# Shaping a nanobody against a MerR family regulator, swap by swap

A tryptophan on one of the target's helices is the landmark of this site, with a broad ring to lie against and an NH that can donate a hydrogen bond. The target is a MerR HTH family regulatory protein from Sulfidibacter corallicola, possibly just one domain of it, and the binder is a nanobody. Every structure and every change in binding here is a computer prediction, and none is measured.

Target sequence: MTVQKPSELIFQELSSFAKKHNLNLSVKELSTWAERMFTRLNGQLVTHKEAAAMLGVSPEMMHHYRKDALIEGIPKNPHAARPHWLYQLCDVLQLKSYRASLRAKRQTSGQA

Starting nanobody: EVQLVESGGGLVQAGGSLRLSCVASGITLGLDFVAWYRQPPGNERDWVATIILDDAFYADSVKGRFTVSRDNAKNTLYLQMNSLEPEDTATYYCWDFFFGIWGQGTLVTVSS

The predicted pose of the binder on its target:
């Protein structure tokens, strides 16, 4: 399955927002913002609840994604028996895009 | 846990000014992609203004009268509204792109 780079995902989201609200922005301006936004976000961590909110799923579903290796969990305390989980922000964005691509692929393969 | 709370709404005469605030809590990200929307009575929610990184954008209907700003040290987004018109009467909502969440809204009523 195709997994988009985080910078490309940010560009798509900014472009979609700009189109939705008729912002008069060039591709160059959108690309510049996507690059700046990626630079700011790269390496940031989000909590389990934040990740669930970003994906629009329950915190319980996040545990399933982690157990199914769809996203890597980072234990806040690696020595805890039941750690609080953190996630790379960019990994959450990639998982969001992956879920969207699965819906698109199913819709495309359903066409005769 | 991740919340946006709007405040500063009220009753104001046409031509007046009002400043709205939106306080974000439970977030680890900055307010790098945030917006104000409004819902006039009996109507759909309309986009008002957006901050993306260091740039602000406005709907044509509010351009020159409204100013969006933020204070990341306080996790607060602001909307300064000047030269208010009765058509600006609405419940105003803040929105964060990454979490896809809305505040509860603050009512602005502009009397003629």
């Amino acid at each position: 399955m195709t997994v988009q780079k985080p910078s490309e995902l940010i560009f798509q989201e900014l472009s979609s927002f700009a189109k939705k609200h008729n912002l008069n922005l060039s591709v160059k301006e959108l690309s510049t913002w996507a690059e700046r936004m990626f630079t700011r976000l790269n390496g940031q961590l989000v909590t389990h609840k934040e990740a669930a909110a970003m994906l629009g799923v329950s915190p319980e579903m996040m545990h399933h994604y982690r157990k199914d290796a769809l996203i890597e969990g980072i234990p806040k305390n690696p020595h805890a028996a039941r750690p609080h989980w953190l996630y790379q922000l960019c990994d959450v964005l990639q998982l969001k895009s992956y879920r969207a691509s699965l819906r698109a692929k199913r819709q495309t393969s359903g066409q005769a | 846990e991740v919340q946006l709370v709007e405040s500063g709404g009220g009753l104001v005469q046409a031509g007046g000014s009002l400043r709205l605030s939106c306080v974000a809590s439970g977030i680890t990200l900055g307010l790098d992609f945030v917006a104000w929307y409004r819902q006039p009575p009996g109507n759909e929610r309309d986009w008002v203004a957006t901050i993306i990184l260091d740039d602000a954008f406005y709907a044509d209907s509010v351009k020159g009268r409204f100013t969006v700003s933020r204070d990341n040290a306080k996790n607060t987004l602001y909307l300064q509204m000047n030269s208010l018109e009765p058509e600006d009467t609405a419940t105003y909502y803040c929105w964060d792109f990454f979490f896809g969440i809305w505040g509860q809204g603050t009512l602005v009523t502009v009397s003629s």

Numbering is sequential along each chain, with no antibody scheme. At the start, the binder's CDR1 runs past target E50 and R40, CDR2 covers target W33 and R36, and CDR3 reaches target E13, M37, L41 and M54. Framework residues Y37 and W47 meet target H21. Each step makes swaps in the running best, initially the starting nanobody, and is compared with it.

## Step 1: T28N, I52P, D55N

This variant ranks worse. In CDR1, T28 hydrogen-bonds to target E50, including through the backbone, while N28 finds no steady partner. In CDR2, proline at 52 keeps target W33 but gives up L14, and N55 only grazes the W33 that D55 hydrogen-bonds to. With both loops loosening together, no single swap can be blamed.

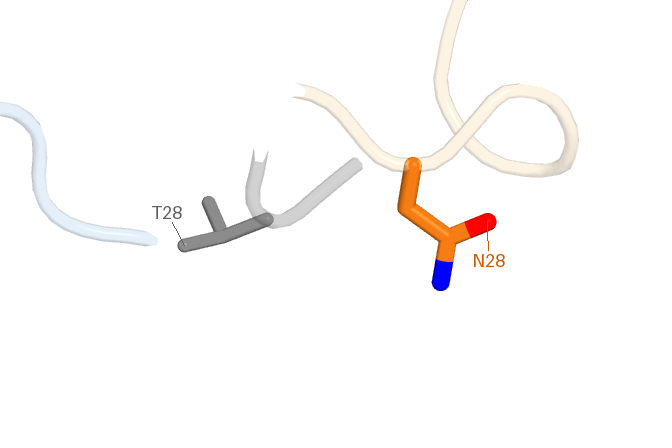
T28N with the old binder laid onto the new pose and no target residue near enough to draw; close-ups show old side chains in gray, new ones in orange and target residues in blue. Each close-up shows one of several predicted models, with close polar atoms joined by dashes; some don't hold up in repeat predictions, and the text doesn't count them.

## Step 2: I27Y, L29S, L53T

The result is a predicted loss. Y27 lacks even the light touch I27 has with target E50. S29 trades leucine's hydrophobic contact with target L89 for hydrogen bonds to Q44, and binder T28 also switches its hydrogen bonding from target E50 to Q44. The shorter T53 keeps target M37 but no longer reaches R36. The new polar contacts apparently do not make up for what is lost.

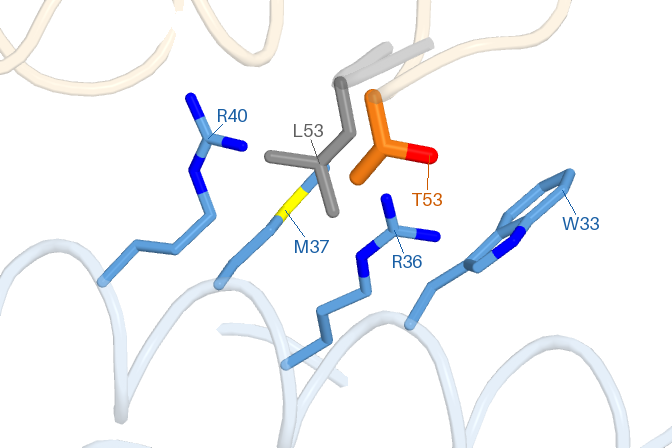
L53T beside target W33, R36, M37 and R40.

## Step 3: T50S, D54Y

The modelled interaction gets weaker. Both threonine and serine at binder position 50 sit against target F17, so the visible change is at 54. Aspartate forms a salt bridge with target R36, whereas neutral tyrosine makes no lasting contact. The missing charge pair is the likelier cause, though the swaps are not separated.

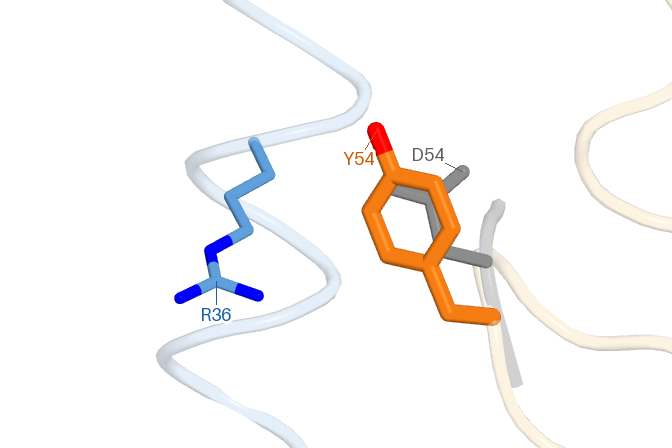
D54Y near target R36.

## Step 4: G26Y

The ranking hardly moves. Glycine and tyrosine both just brush target E50, and binder W47 picks up target F17 elsewhere. This part of CDR1 seems to lie at the rim, where a large ring fits but has little to do. The starting design remains the running best.

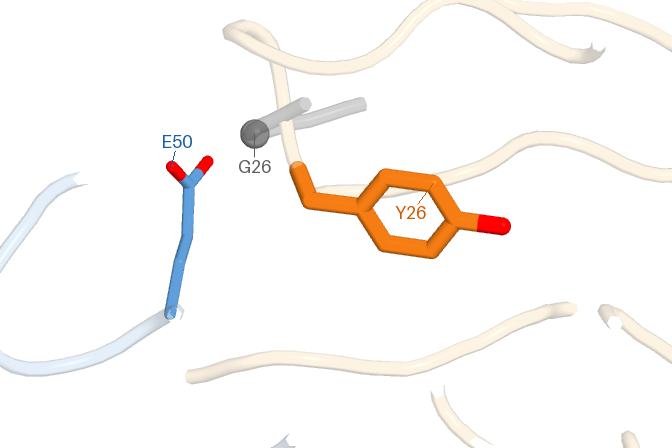
G26Y near target E50.

## Step 5: T28F, F33V, D54E

Together these rank worse. F28 has no hydroxyl and rests against target Q44, leaving the E50 hydrogen bonds behind. V33 touches target L14 and W33, where binder F33 spans L14, F17 and M37. E54 keeps its charge, yet in this model the salt bridge to target R36 is gone. Any of these changes could contribute.

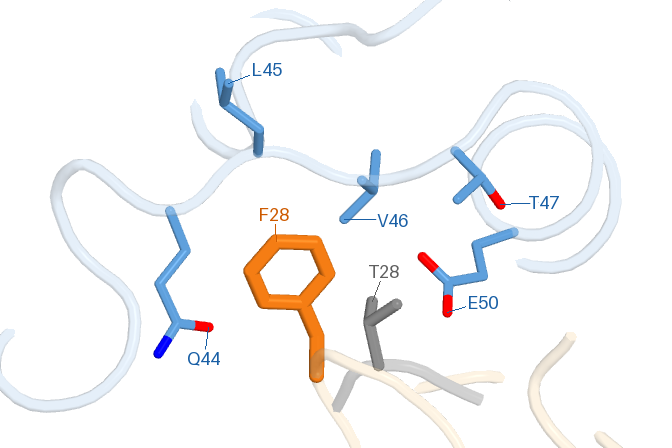
T28F with target Q44, L45, V46, T47 and E50.

## Step 6: L53M, D55G

Predicted binding is about the same. Methionine, another flexible hydrophobic residue, takes over leucine's contacts with target R36 and M37. Glycine at 55 gives up both the packing and the hydrogen bond with target W33. That hydrogen bond therefore looks dispensable, unless M53 is compensating. Neither swap is kept.

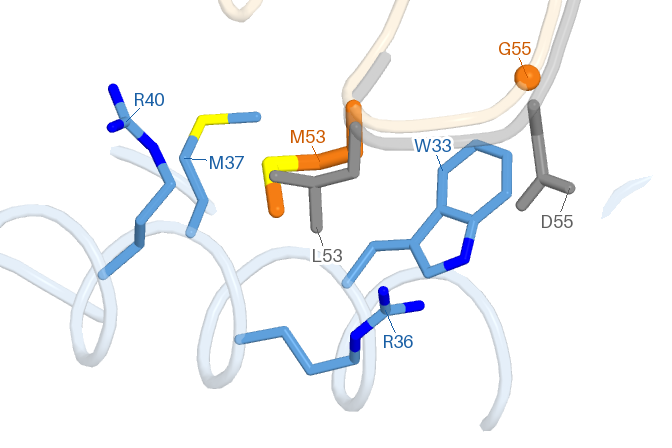
L53M and D55G around target W33, R36, M37 and R40.

## Step 7: F97L

There is no clear change in rank. In CDR3, F97 lies against target E13, while the smaller leucine only skims E13 and K96. Other contacts appear, including binder F98 with target L93 and binder V2 with target A53. An aromatic ring does not seem necessary at 97, but the running best stays as it is.

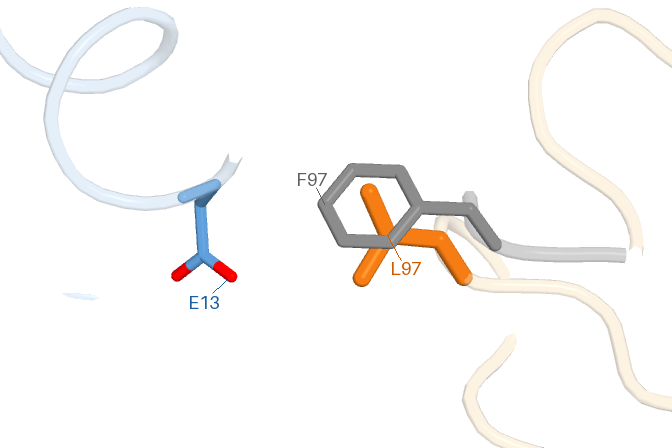
F97L beside target E13.

## Step 8: T28Y, F98L

This pair comes out level with the running best. Y28 loses threonine's hydrogen bonds to target E50, and binder L29 leaves target L89. L98 meets target M54 instead of the M37 and L41 that phenylalanine touches. Either the E50 bonds are worth little or the leucine offsets their loss, and this variant cannot tell us which.

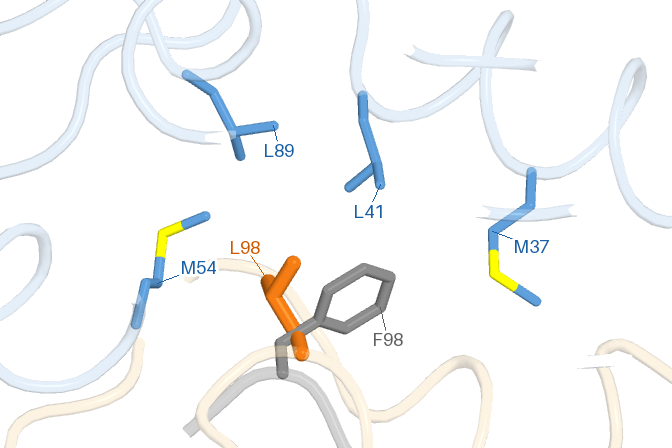
F98L among target M37, L41, M54 and L89.

## Step 9: L29I, F97S, F98R

The model predicts a loss. I29 keeps target L89 and adds V46, but CDR3 gives up much of its hydrophobic surface. S97 merely brushes target K96, and R98 exchanges the packing with target M37 and L41 for a backbone hydrogen bond to K96. Binder W95 also comes off target F17. Putting polar side chains against a greasy patch is a plausible cause, although I29 may share the blame.

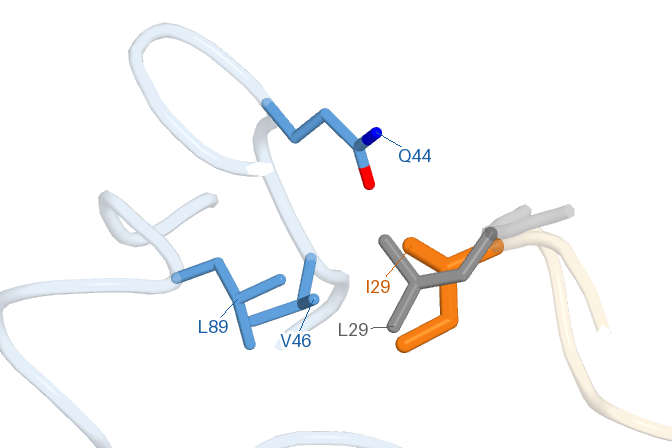
L29I with target Q44, V46 and L89.

## Step 10: G30L, L53V

Neither a gain nor a loss is predicted. Position 30 in CDR1 has no steady target contact as glycine or as leucine. Valine at 53 still reaches target M37 but falls short of R36, which suggests that packing against that arginine is optional. These swaps are set aside too.

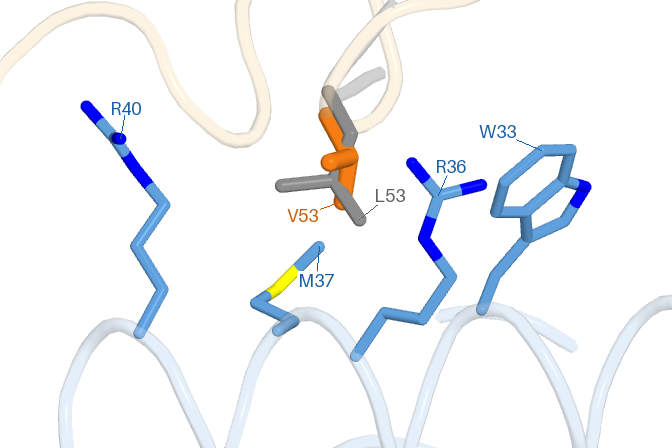
L53V beside target W33, R36, M37 and R40.

## Step 11: G30N, F98L

This combination ranks better. L98 leaves target M37, keeps L41 and adds M54 and L89, a hydrophobic cluster that should suit a branched aliphatic side chain. N30, like the glycine it replaces, has no steady contact, though it could affect the loop's shape. F98L gives no net gain alongside T28Y in step 8, so the credit belongs to the pair. Both swaps enter the running best.

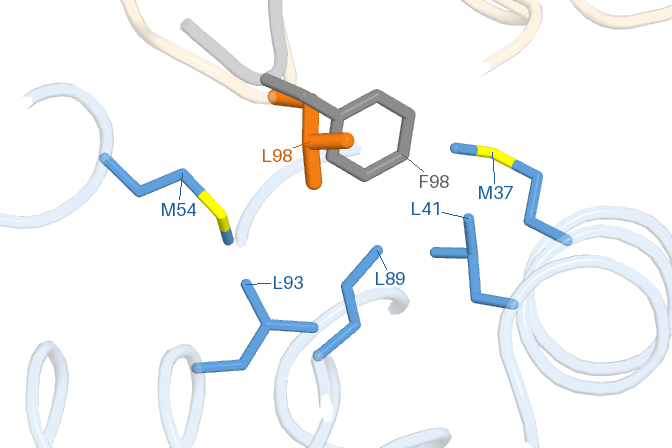
F98L with target M37, L41, M54, L89 and L93.

## Step 12: L29A

On its own, this swap weakens the modelled interaction. Leucine and alanine both sit lightly against target Q44, V46, E50 and L89, so the local contacts do not explain the result. The only contact lost is a distant one, between binder F57 and target L25. Perhaps leucine's particular shape helps hold CDR1 in position.

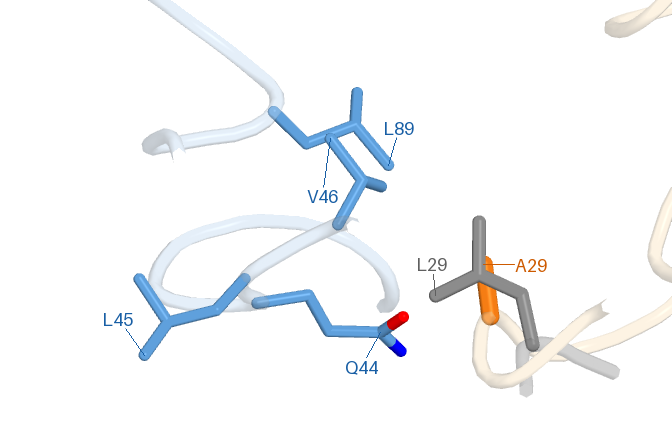
L29A near target Q44, L45, V46 and L89.

## Step 13: D54E

The two versions rank about equally. Glutamate is a methylene longer than aspartate, and here it preserves the salt bridge with target R36. Either acid can evidently serve, although step 5 shows that the bridge does not survive in every background. D54 stays.

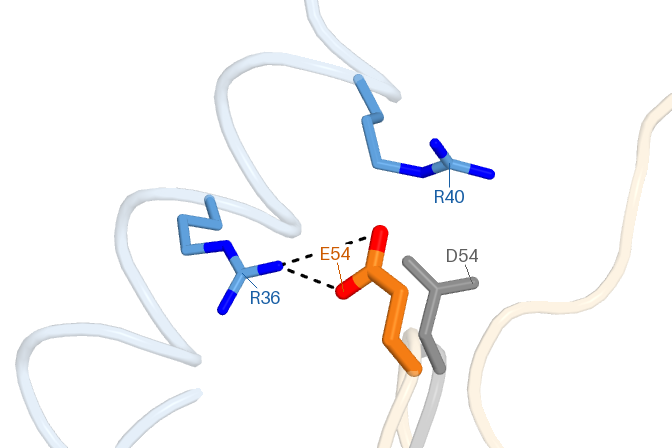
D54E with target R36 and R40.

## Step 14: L29N, D55W

These swaps bring a predicted loss. N29 brushes the same target residues as leucine, plus L45. W55 keeps aspartate's contact with target W33 and extends to R36, so more contact need not mean a better rank. Since L29A alone is costly, losing that leucine is a reasonable suspect, but the bulky tryptophan is not cleared.

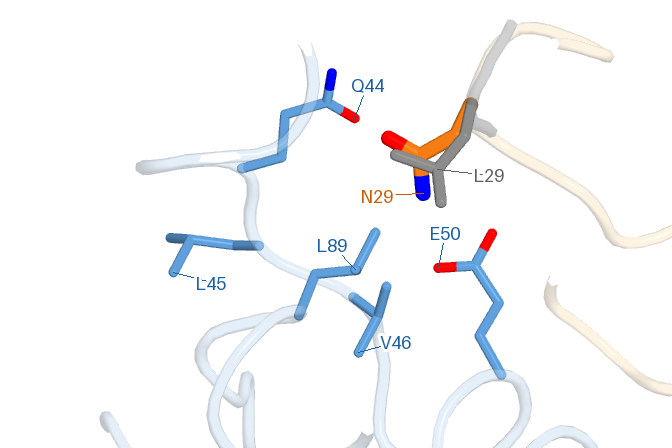
L29N near target Q44, L45, V46, E50 and L89.

## Step 15: F33A, F97I, G100D

The modelled interaction gets stronger. Shrinking binder F33 to alanine keeps target M37 and releases L14 and F17. I97 meets target F17, where phenylalanine at that position touches E13 and M37. D100 brings a negative charge near target K96, though it makes only glancing contact.

The surroundings shift as well. Binder I27 settles against target V46 and M54, and binder N30 now hydrogen-bonds to target Q44. Meanwhile binder L53, L98 and F99 lose target R40, L89 and E50, respectively. Removing two rings may let the loops seat differently, but no swap is isolated. All three are carried forward.

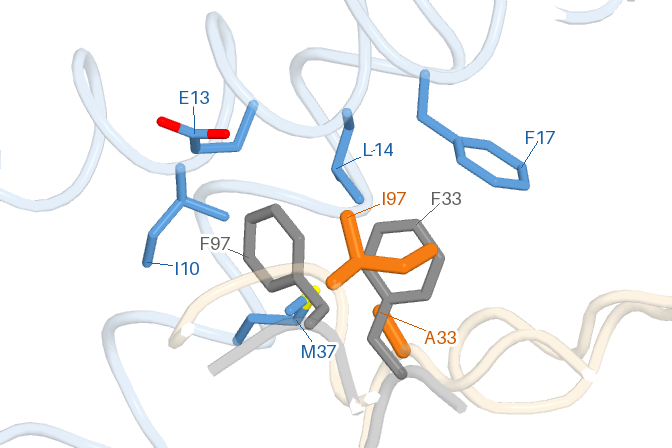
F97I and F33A with target I10, E13, L14, F17 and M37.

## Step 16: W95Y

The rank is essentially unchanged. W95 in CDR3 lies against target F17, while tyrosine has no steady contact, and binder W47 loses F17 too. One reading is that other neighbours, such as binder I97 and T50, cover that ring well enough. The running best keeps W95.

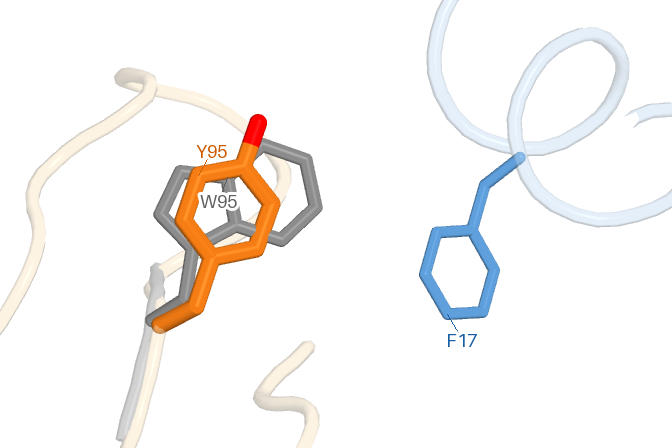
W95Y near target F17.

## Step 17: F99W

This single swap gives a predicted gain. In the running best, F99 contacts target L41, M54, L89 and L93. Tryptophan gives up L41, holds the rest and reaches V92 and K96. Its larger ring probably covers more of this hydrophobic patch and can lie along the lysine's aliphatic stem. W99 joins the running best.

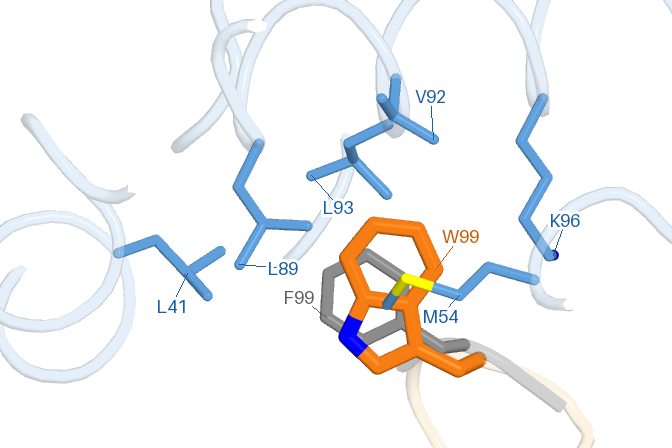
F99W among target L41, M54, L89, V92, L93 and K96.

## Step 18: D55W, L98A

The variant ranks far worse. In the running best, D55 hydrogen-bonds to target W33, and L98 now nestles against target I10, E13 and L93. The model cannot place the variant with confidence, so its contacts are unknown. Alanine would probably leave a gap where the leucine sits. D55W accompanies a smaller loss in step 14, which points toward L98A, but the backgrounds differ and both swaps may matter.

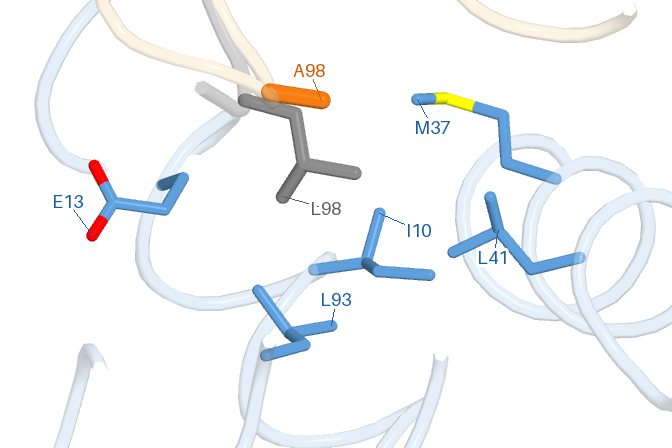
L98A with target I10, E13, M37, L41 and L93, the variant laid onto the earlier design's pose.

## Step 19: L98W

A large predicted loss follows. W98 keeps leucine's contacts with target I10, E13 and L93 and even adds M37. Over in CDR1, however, I27 loses target M54 and N30 loses its hydrogen bond to target Q44. The ring may be too bulky for this spot and nudge the binder out of its seat. L98 is retained.

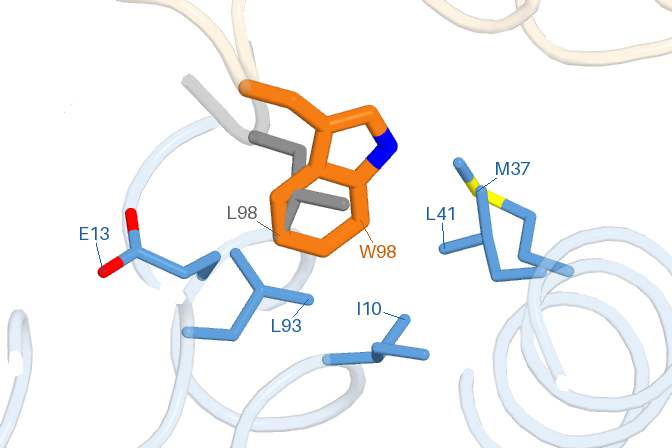
L98W with target I10, E13, M37, L41 and L93.

## The best design

The overall best is the design from step 17, carrying G30N, F33A, F97I, F98L, F99W and G100D. It ranks far better than the starting nanobody, and its interface is predicted with confidence.

Final sequence: EVQLVESGGGLVQAGGSLRLSCVASGITLNLDAVAWYRQPPGNERDWVATIILDDAFYADSVKGRFTVSRDNAKNTLYLQMNSLEPEDTATYYCWDILWDIWGQGTLVTVSS

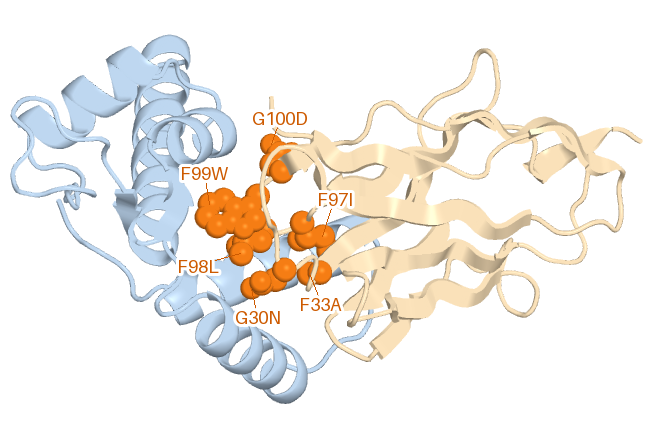
The whole final complex, with the target in pale blue, the binder in pale orange and the side chains that differ from the start as orange spheres.

## What this target wants from a binder

The predictions favor hydrophobic CDR3 side chains sized to their places. Binder position 99 does best with tryptophan across target M54, L89, V92, L93 and K96. Position 98 suits a medium aliphatic residue, leucine, against target I10, E13 and L93. As part of a combination, the model also prefers alanine at 33, isoleucine at 97 beside target F17, and aspartate at 100.

Around that core, the favored designs keep an acid at binder position 54 for target R36, along with the untested salt bridge from binder D32 to target R40. Binder I52, L53 and F57 surround target W33, binder Y37 and W47 meet target H21, and binder N30 bonds to target Q44. Leucine is preferred at 29 despite its light contacts, since every variant replacing it ranks worse. Tyrosine at 26 or 95, and methionine or valine at 53, appear tolerated.

The predictions argue most strongly against tryptophan at 98. They also disfavor combinations that put alanine there, make 97 and 98 polar, remove the acid at 54 or place tryptophan at 55.